# An antibody Fv against tubulin-specific chaperone A

Target, tubulin-specific chaperone A from Saccharomycetaceae: MAPTQLDIKVKALKRLTKEEGYYQQELKDQEAHVAKLKEDKSVDPYDLKKQEEVLDDTKRLLPTLYEKIREFKEDLEQFLKTYQGTEDVSDARSAITSAQELLDSK

Starting Fv: VH: QVQLVQSGAEVKKPGASVKVSCKAFGYTVTHDTMHWVRQAPGQGLEWVGWISMRNGNTNYAQKFQGRVTMTRDTSISTAYMELSRLRSDDTAVYYCARNDVFINAFDIWGQGTMVTVSS VL: DIQMTQSPSSVSASVGDRVTIACRASESIIKELNWYQQRPGKAPQLLIYAASNLQSGVPSRFSGSGSGTDFTLTINSLQPEDFATYYCQQDFNDVYTFGGGTKLEIK

Folding the sequences together gives this model.
């Protein structure tokens, strides 16, 4: 009925790694949008500046997100080292692997 | 100056619905989420749910599933919370609060909206 | 849901005192814990995020500590404006749970 501590940790890590993929797609879309606006001579400079600020915000989020992913991954790894329960840990191992691959690519 | 300004107090009868608005001033709406928190008279803070201002995704506390709907209108930087099938124990001050994505905390709060449910 | 338990529910203290407020999570939340202050009749205000980081503009007499399940807010040299209710709040998952609050009253 209630989620276990293992379930909570796995879901938290999976959420963060999914968010990373979402922010990467957002970054690509924002970069393309800003590039289009820079080519359009009729664009209000204020509107361009606002879109550049949105792009900058997305860029600044990624380092913070990677640090949190590392922290949550390490917490789940430490939890598994002392885990003595009977729950299947395959989802936890998969989440750790996915997070580590993501961190290694950066 | 960054601030959140909420709609005015509401008096409702049991069974009715209420819709509270929260308008953001002075910042660019990006990846931040807008949260709703209520506080019954003399009681503590109770999280109701959040909405993403960018894409409209929501997550509600289980207690409110099926009775709460959160929406937003990005063109006017406004979030809404609608609570249906009101009961007397829904009487509370309802706050909106910005979750700053960089610190993951509610750093800016609206002034609160008193919703009174009485016969 | 992760349950957040605050203790004590109220504390009486004098200006200049040191006050410690505890918050316990039902499951480990690492350092994903925020502290808020609410003065009577006002909206809450953020004091501390991620267990120990002081929000901009918050006096240095406030500090937070802890990780895992046990967290502490400490107020050194209590001032008249510090008499308020304090809430902890976890943000480890998509469900943002508050503690029950600790009311700090003047003795």
């Amino acid at each position: 009925m209630a989620p276990t501590q293992l379930d909570i940790k796995v879901k938290a890590l999976k959420r963060l790694t999914k968010e990373e993929g979402y922010y990467q797609q957002e970054l690509k879309d924002q970069e393309a949008h800003v590039a289009k606006l820079k080519e359009d001579k009729s664009v209000d400079p204020y509107d361009l500046k606002k879109q550049e600020e949105v792009l900058d915000d997305t860029k600044r989020l990624l380092p913070t997100l990677y640090e949190k992913i590392r922290e949550f991954k390490e917490d789940l790894e430490q939890f598994l080292k002392t885990y003595q329960g009977t729950e299947d840990v395959s989802d936890a191992r998969s989440a750790i692997t996915s997070a580590q691959e993501l961190l290694d690519s950066k | 100056q960054v601030q959140l300004v909420q709609s005015g107090a509401e008096v409702k009868k049991p069974g009715a619905s209420v819709k509270v608005s929260c308008k953001a001033f002075g910042y660019t709406v990006t990846h931040d989420t807008m949260h709703w928190v209520r506080q019954a008279p003399g009681q503590g803070l109770e999280w109701v749910g959040w909405i993403s201002m960018r894409n409209g995704n929501t997550n509600y506390a289980q207690k409110f599933q099926g009775r709460v709907t959160m929406t937003r209108d990005t063109s006017i930087s406004t979030a809404y919370m609608e609570l249906s099938r009101l009961r007397s124990d829904d009487t509370a001050v309802y706050y909106c609060a910005r979750n700053d994505v960089f610190i993951n905390a509610f750093d800016i709060w609206g002034q609160g909206t008193m919703v009174t449910v009485s016969s | 849901d992760i349950q957040m338990t605050q203790s004590p529910s109220s504390v009486s203290a004098s200006v200049g005192d040191r006050v410690t407020i505890a918050c316990r999570a039902s499951e480990s939340i690492i350092k994903e814990l925020n502290w808020y202050q609410q003065r009577p009749g006002k909206a809450p205000q953020l004091l501390i995020y991620a267990a120990s980081n002081l929000q901009s503009g918050v006096p240095s007499r406030f500090s937070g500590s802890g990780s895992g399940t046990d967290f502490t807010l400490t107020i050194n040299s209590l001032q008249p404006e510090d008499f308020a209710t304090y809430y902890c709040q976890q943000d480890f998952n998509d469900v943002y749970t508050f503690g029950g609050g600790t009311k700090l009253e003047i003795k």

The site lay almost entirely on helices. The heavy chain faced target Tyr23, Glu26, Thr58, Arg60 and Leu61. The light chain covered a nonpolar patch of target Ile8, Ala12 and Phe72, bordered by charged Arg15, Lys68, Glu71 and Asp75.

Binder residues are labelled heavy or light, and numbering is sequential along each chain. All structures and outcomes were computed, not measured, with binding predicted from a model's scoring of the interface.

## Light CDR3 and CDR1, with the first two heavy loops

Trial 1 put tyrosine in place of light Asp91 and was expected to hurt. The aspartate had no lasting contact with the target, and the variant could not be positioned reliably, so the contacts left the loss unexplained. The starting Fv remained the parent sequence, the best so far and the basis for the next trial.

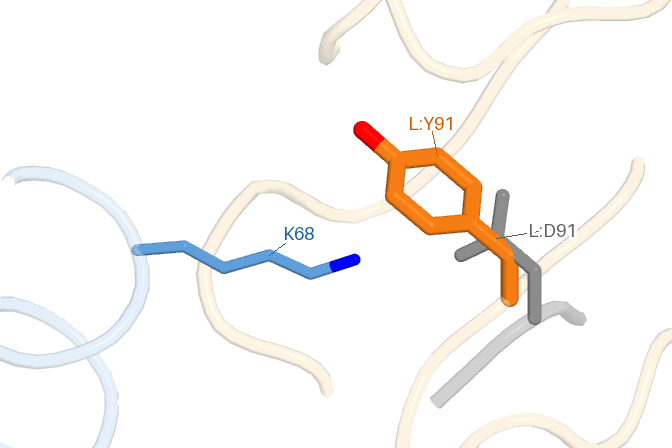
Tyrosine in place of light Asp91 near target Lys68, with the old side chain gray, the new one orange and the target blue. In every panel, a dashed line is a polar contact in that particular model; the text counts only contacts that most of the models share.

Trial 2 combined tyrosine in place of heavy Arg54 with glutamine in place of light Ile30, and the modelled interaction got far weaker. The arginine had formed a salt bridge with target Glu26, while the isoleucine had rested against target Phe72 and Asp75. No dependable binding geometry emerged. Losing either the charge pair or the nonpolar contact could have been responsible.

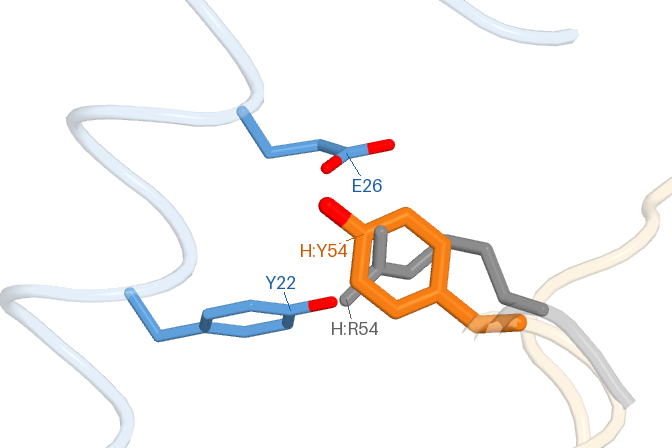
Tyrosine in place of heavy Arg54, overlaid on the parent's pose, with target Tyr22 and Glu26.

In trial 3, alanine in place of heavy Thr28 and glutamate in place of heavy Asn55 left predicted binding about level. The alanine gave up a marginal contact with target Val54. Unlike the asparagine, the glutamate engaged the target, forming a salt bridge with Lys18 and both hydrogen bonding and packing with Tyr22.

The Fv also shifted. Among other gains, heavy Phe102 reached target Tyr23, but heavy His31 lost its hold on target Tyr23, Thr58 and Leu61. Gains and losses apparently cancelled, and neither edit was kept.

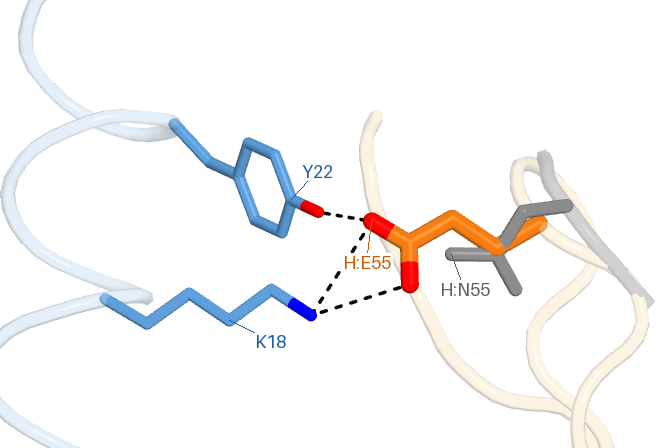
Glutamate in place of heavy Asn55 beside target Lys18 and Tyr22, with the old binder overlaid on the new pose.

Tryptophan in place of light Ile30, trial 4, was predicted to diminish binding sharply. The model could not settle on a complex. A large indole probably did not fit where the compact isoleucine had met target Phe72 and Asp75.

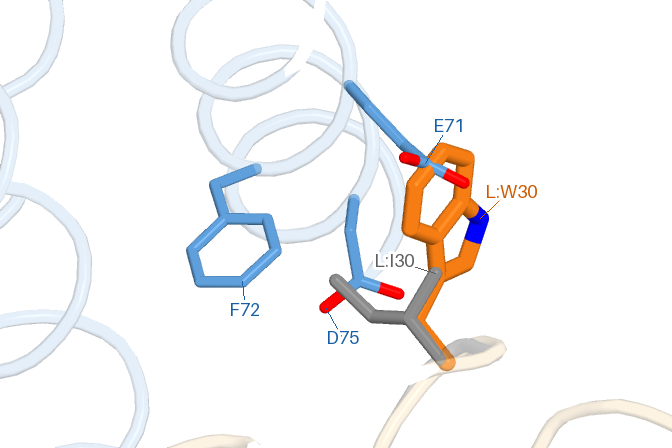
Tryptophan in place of light Ile30, overlaid on the parent's pose, with target Glu71, Phe72 and Asp75.

Trial 5, leucine in place of light Ile30 and threonine in place of light Asp94, was far inferior by the score. Its placement on the target was uncertain. Leucine preserved nonpolar character but branched differently, while threonine lacked the charge behind the aspartate's salt bridge with target Arg15. Shape, charge or both may have mattered, and the parent sequence stood.

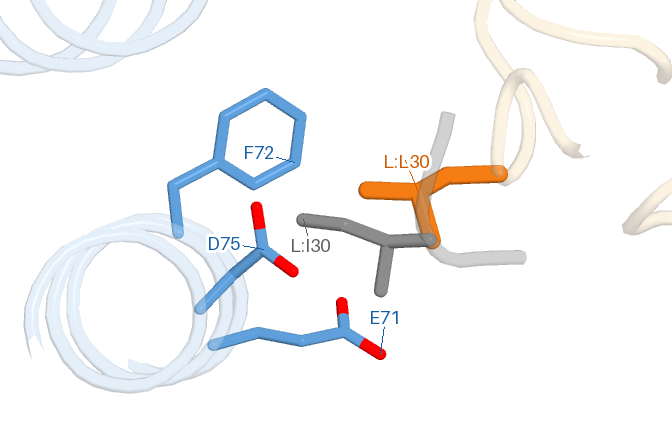
Leucine in place of light Ile30, with target Glu71, Phe72 and Asp75.

## The heavy loops around target Tyr22, Glu26 and Leu61

Trial 6 introduced serine in place of heavy Val29 and lysine in place of heavy Ser52, a pair expected to enhance affinity greatly. Neither old residue had contacted the target consistently. The new serine only grazed target Asp57, and the lysine brushed target Tyr22 and Tyr23.

Elsewhere, heavy Tyr27 gained a hydrogen bond to target Asp57 and light Lys31 a salt bridge with target Glu71, although heavy His31 left target Leu61. The benefit may therefore have been partly indirect, through better seating of the loops. Both edits entered the parent sequence, their separate contributions unknown.

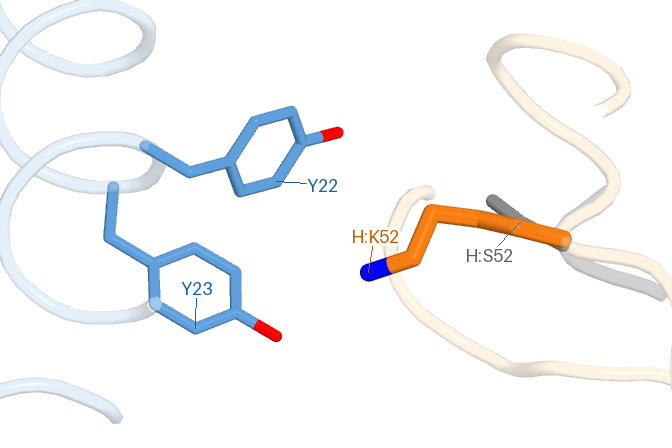
Lysine in place of heavy Ser52, with target Tyr22 and Tyr23.

With glutamate in place of heavy Arg54 in trial 7, the modelled interaction became much weaker. The arginine had packed against target Glu26 and paired with its charge, whereas the glutamate brought two negative charges together. Attraction turning into repulsion was the likely cause. Light Glu27 also lost contact with target Ile8.

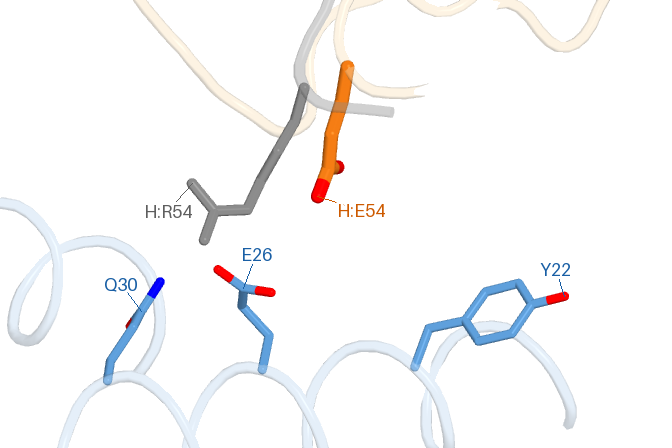
Glutamate in place of heavy Arg54, with target Tyr22, Glu26 and Gln30.

Trial 8, tyrosine in place of heavy Phe102, was expected to reduce affinity substantially. The phenylalanine had lain against target Asp57, Arg60 and Leu61, but the tyrosine retained only Leu61. Its added hydroxyl perhaps needed space or a polar partner that the surface did not offer. Heavy His31 regained target Leu61 without making up the difference.

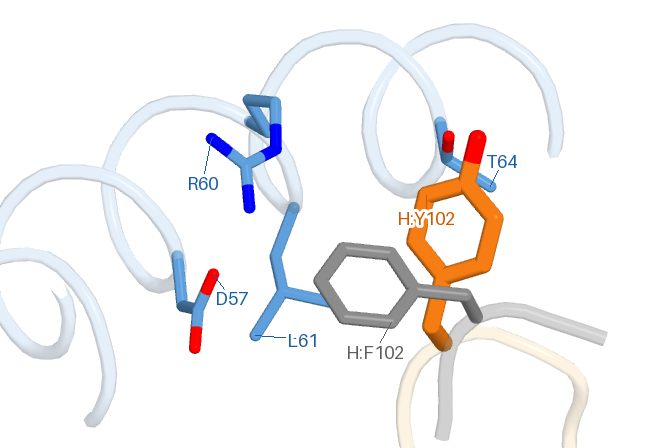
Tyrosine in place of heavy Phe102, with target Asp57, Arg60, Leu61 and Thr64.

Trial 9 paired phenylalanine in place of heavy Tyr27 with tryptophan in place of heavy Phe102 and was expected to hurt badly. No trustworthy complex resulted. The first edit removed a hydroxyl from a residue that had hydrogen bonded to target Asp57, and the second enlarged the ring beside target Arg60 and Leu61. Either could have disturbed the fit.

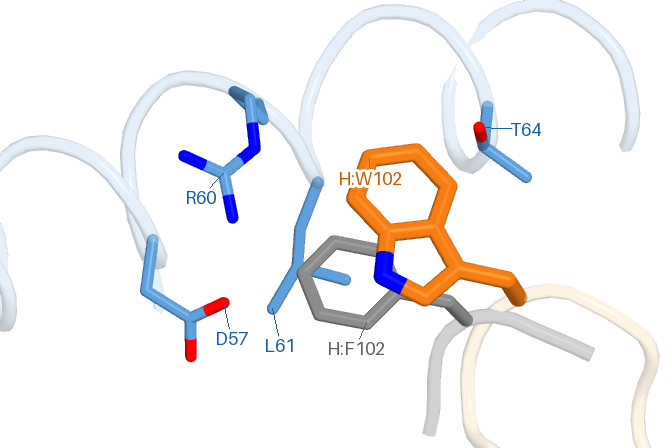
Tryptophan in place of heavy Phe102, with target Asp57, Arg60, Leu61 and Thr64.

## The light loops around target Phe72

Asparagine in place of light Ile30 made trial 10 far inferior by the score. The variant had no well-defined pose. A small polar amide was presumably a poor substitute for the hydrocarbon that had covered target Phe72.

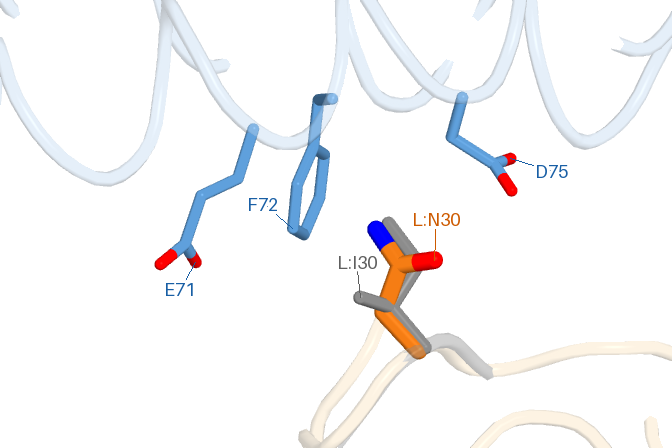
Asparagine in place of light Ile30, overlaid on the parent's pose, with target Glu71, Phe72 and Asp75.

Trial 11 put tyrosine in place of light Phe92, and predicted affinity was essentially unchanged. Both rings sat against target Ile8, Ala12 and Phe72, with a backbone hydrogen bond to target Arg15. Heavy His31 also recovered target Leu61. This position seemed to have room for a hydroxyl, unlike heavy position 102, but the edit was not carried forward.

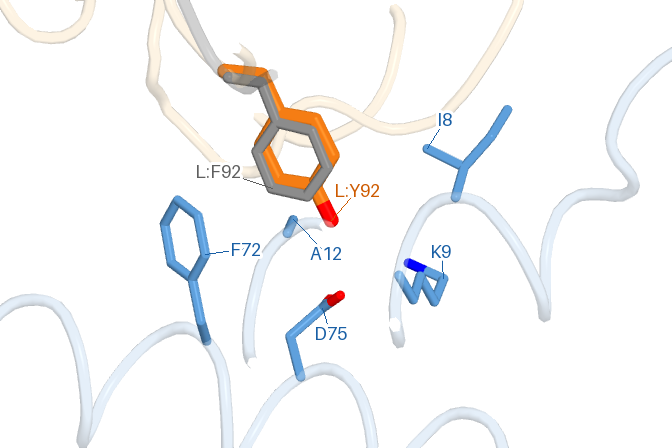
Tyrosine in place of light Phe92, with target Ile8, Lys9, Ala12, Phe72 and Asp75.

## Light CDR3, with heavy CDR1 and CDR2

In trial 12, methionine in place of heavy Thr30 and tyrosine in place of light Asp91 were together predicted to boost binding. Like the threonine, the methionine lay against target Val54, which may have suited its longer nonpolar chain. The tyrosine just reached target Lys68, where the aspartate had made no stable contact. Heavy His31 returned to target Leu61, and light Ile30 added target Glu71.

Both edits joined the parent sequence. The same tyrosine had been inferior by the score in trial 1, but on a different parent, so the methionine could not be given sole credit.

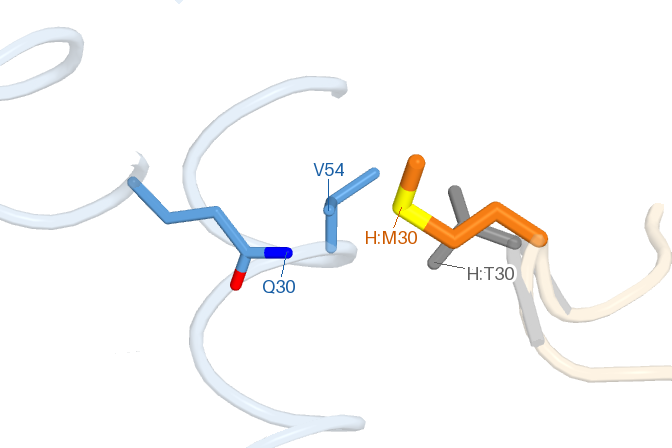
Methionine in place of heavy Thr30, with target Gln30 and Val54.

Trial 13 brought arginine in place of heavy Lys52 and glutamate in place of light Phe92, greatly weakening the modelled interaction. The lysine had leaned on target Tyr22, and the phenylalanine on target Ile8, Ala12 and Phe72. The variant could not be placed with confidence. A carboxylate facing that nonpolar patch was a plausible cause, though the bulkier arginine may have contributed.

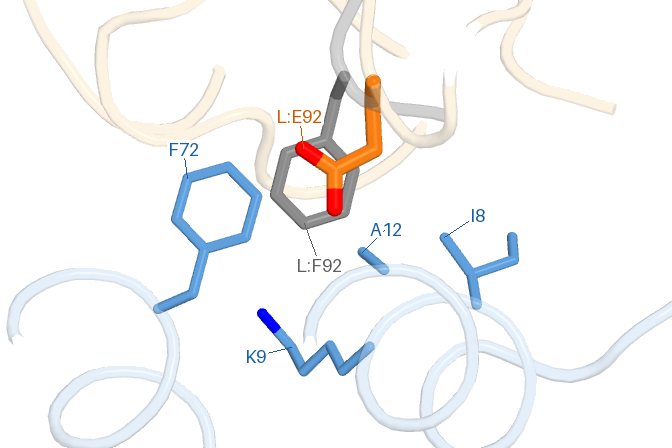
Glutamate in place of light Phe92, overlaid on the parent's pose, with target Ile8, Lys9, Ala12 and Phe72.

Tyrosine in place of heavy Ser29 and glutamate in place of light Asp94, trial 14, were expected to reduce affinity markedly. The tyrosine pressed against target Asp57, which the serine had only skimmed. The aspartate by now simply packed against target Arg15, and the glutamate added a salt bridge to it but also approached target Glu19. Light Glu27 lost its packing with target Gln5. Repulsion, or crowding by the new ring, may have outweighed the added contacts.

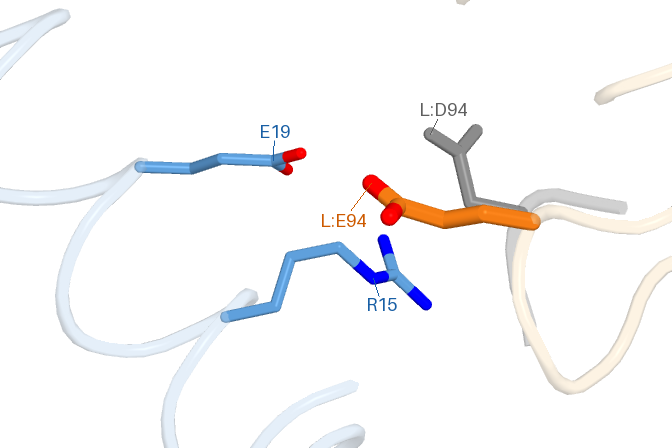
Glutamate in place of light Asp94, with target Arg15 and Glu19.

Trial 15, aspartate in place of light Asn93, was superior by the score and was kept. Both side chains made only glancing contact with target Arg15, so the contacts did not explain the gain. Longer-range attraction between the new negative charge and the arginine was one possibility.

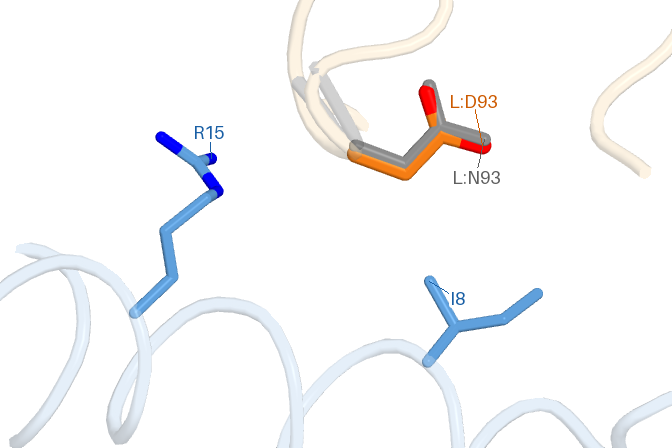
Aspartate in place of light Asn93, with target Ile8 and Arg15.

## The whole interface

The best design overall came from trial 15 and was predicted to bind far more strongly than the starting Fv. Its retained edits were heavy Ser29, Met30 and Lys52, and light Tyr91 and Asp93.

Final Fv: VH: QVQLVQSGAEVKKPGASVKVSCKAFGYTSMHDTMHWVRQAPGQGLEWVGWIKMRNGNTNYAQKFQGRVTMTRDTSISTAYMELSRLRSDDTAVYYCARNDVFINAFDIWGQGTMVTVSS VL: DIQMTQSPSSVSASVGDRVTIACRASESIIKELNWYQQRPGKAPQLLIYAASNLQSGVPSRFSGSGSGTDFTLTINSLQPEDFATYYCQQYFDDVYTFGGGTKLEIK

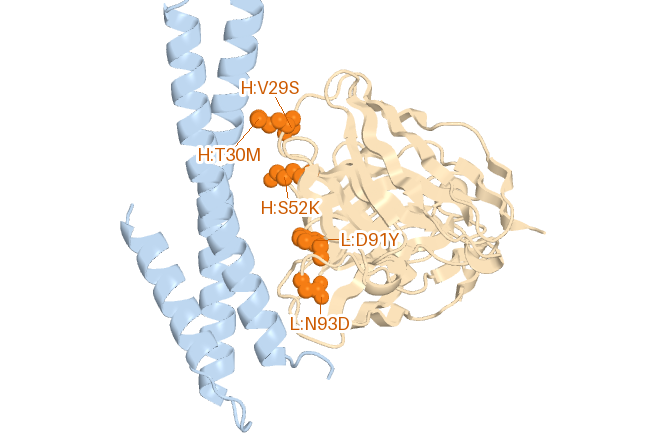
The final complex, with the target pale blue, the binder pale orange and side chains that differ from the start as orange spheres.

The predictions favored three nonpolar anchors: isoleucine at light 30 against target Phe72, phenylalanine or tyrosine at light 92 over target Ile8, Ala12 and Phe72, and phenylalanine at heavy 102 against target Arg60 and Leu61. Heavy His31 and Val101 and light Ile2, Glu27 and Glu32 also formed the interface but were never varied.

Around the anchors, the predictions preferred a positive side chain at heavy 54 opposite target Glu26 and aspartates at light 93 and 94 near target Arg15, although position 94 was never edited alone. Heavy Ser29 with heavy Lys52, and heavy Met30 with light Tyr91, were supported only as pairs. The clearest things to avoid were an acid facing target Glu26, a bulky or polar residue at light 30, and an added hydroxyl at heavy 102.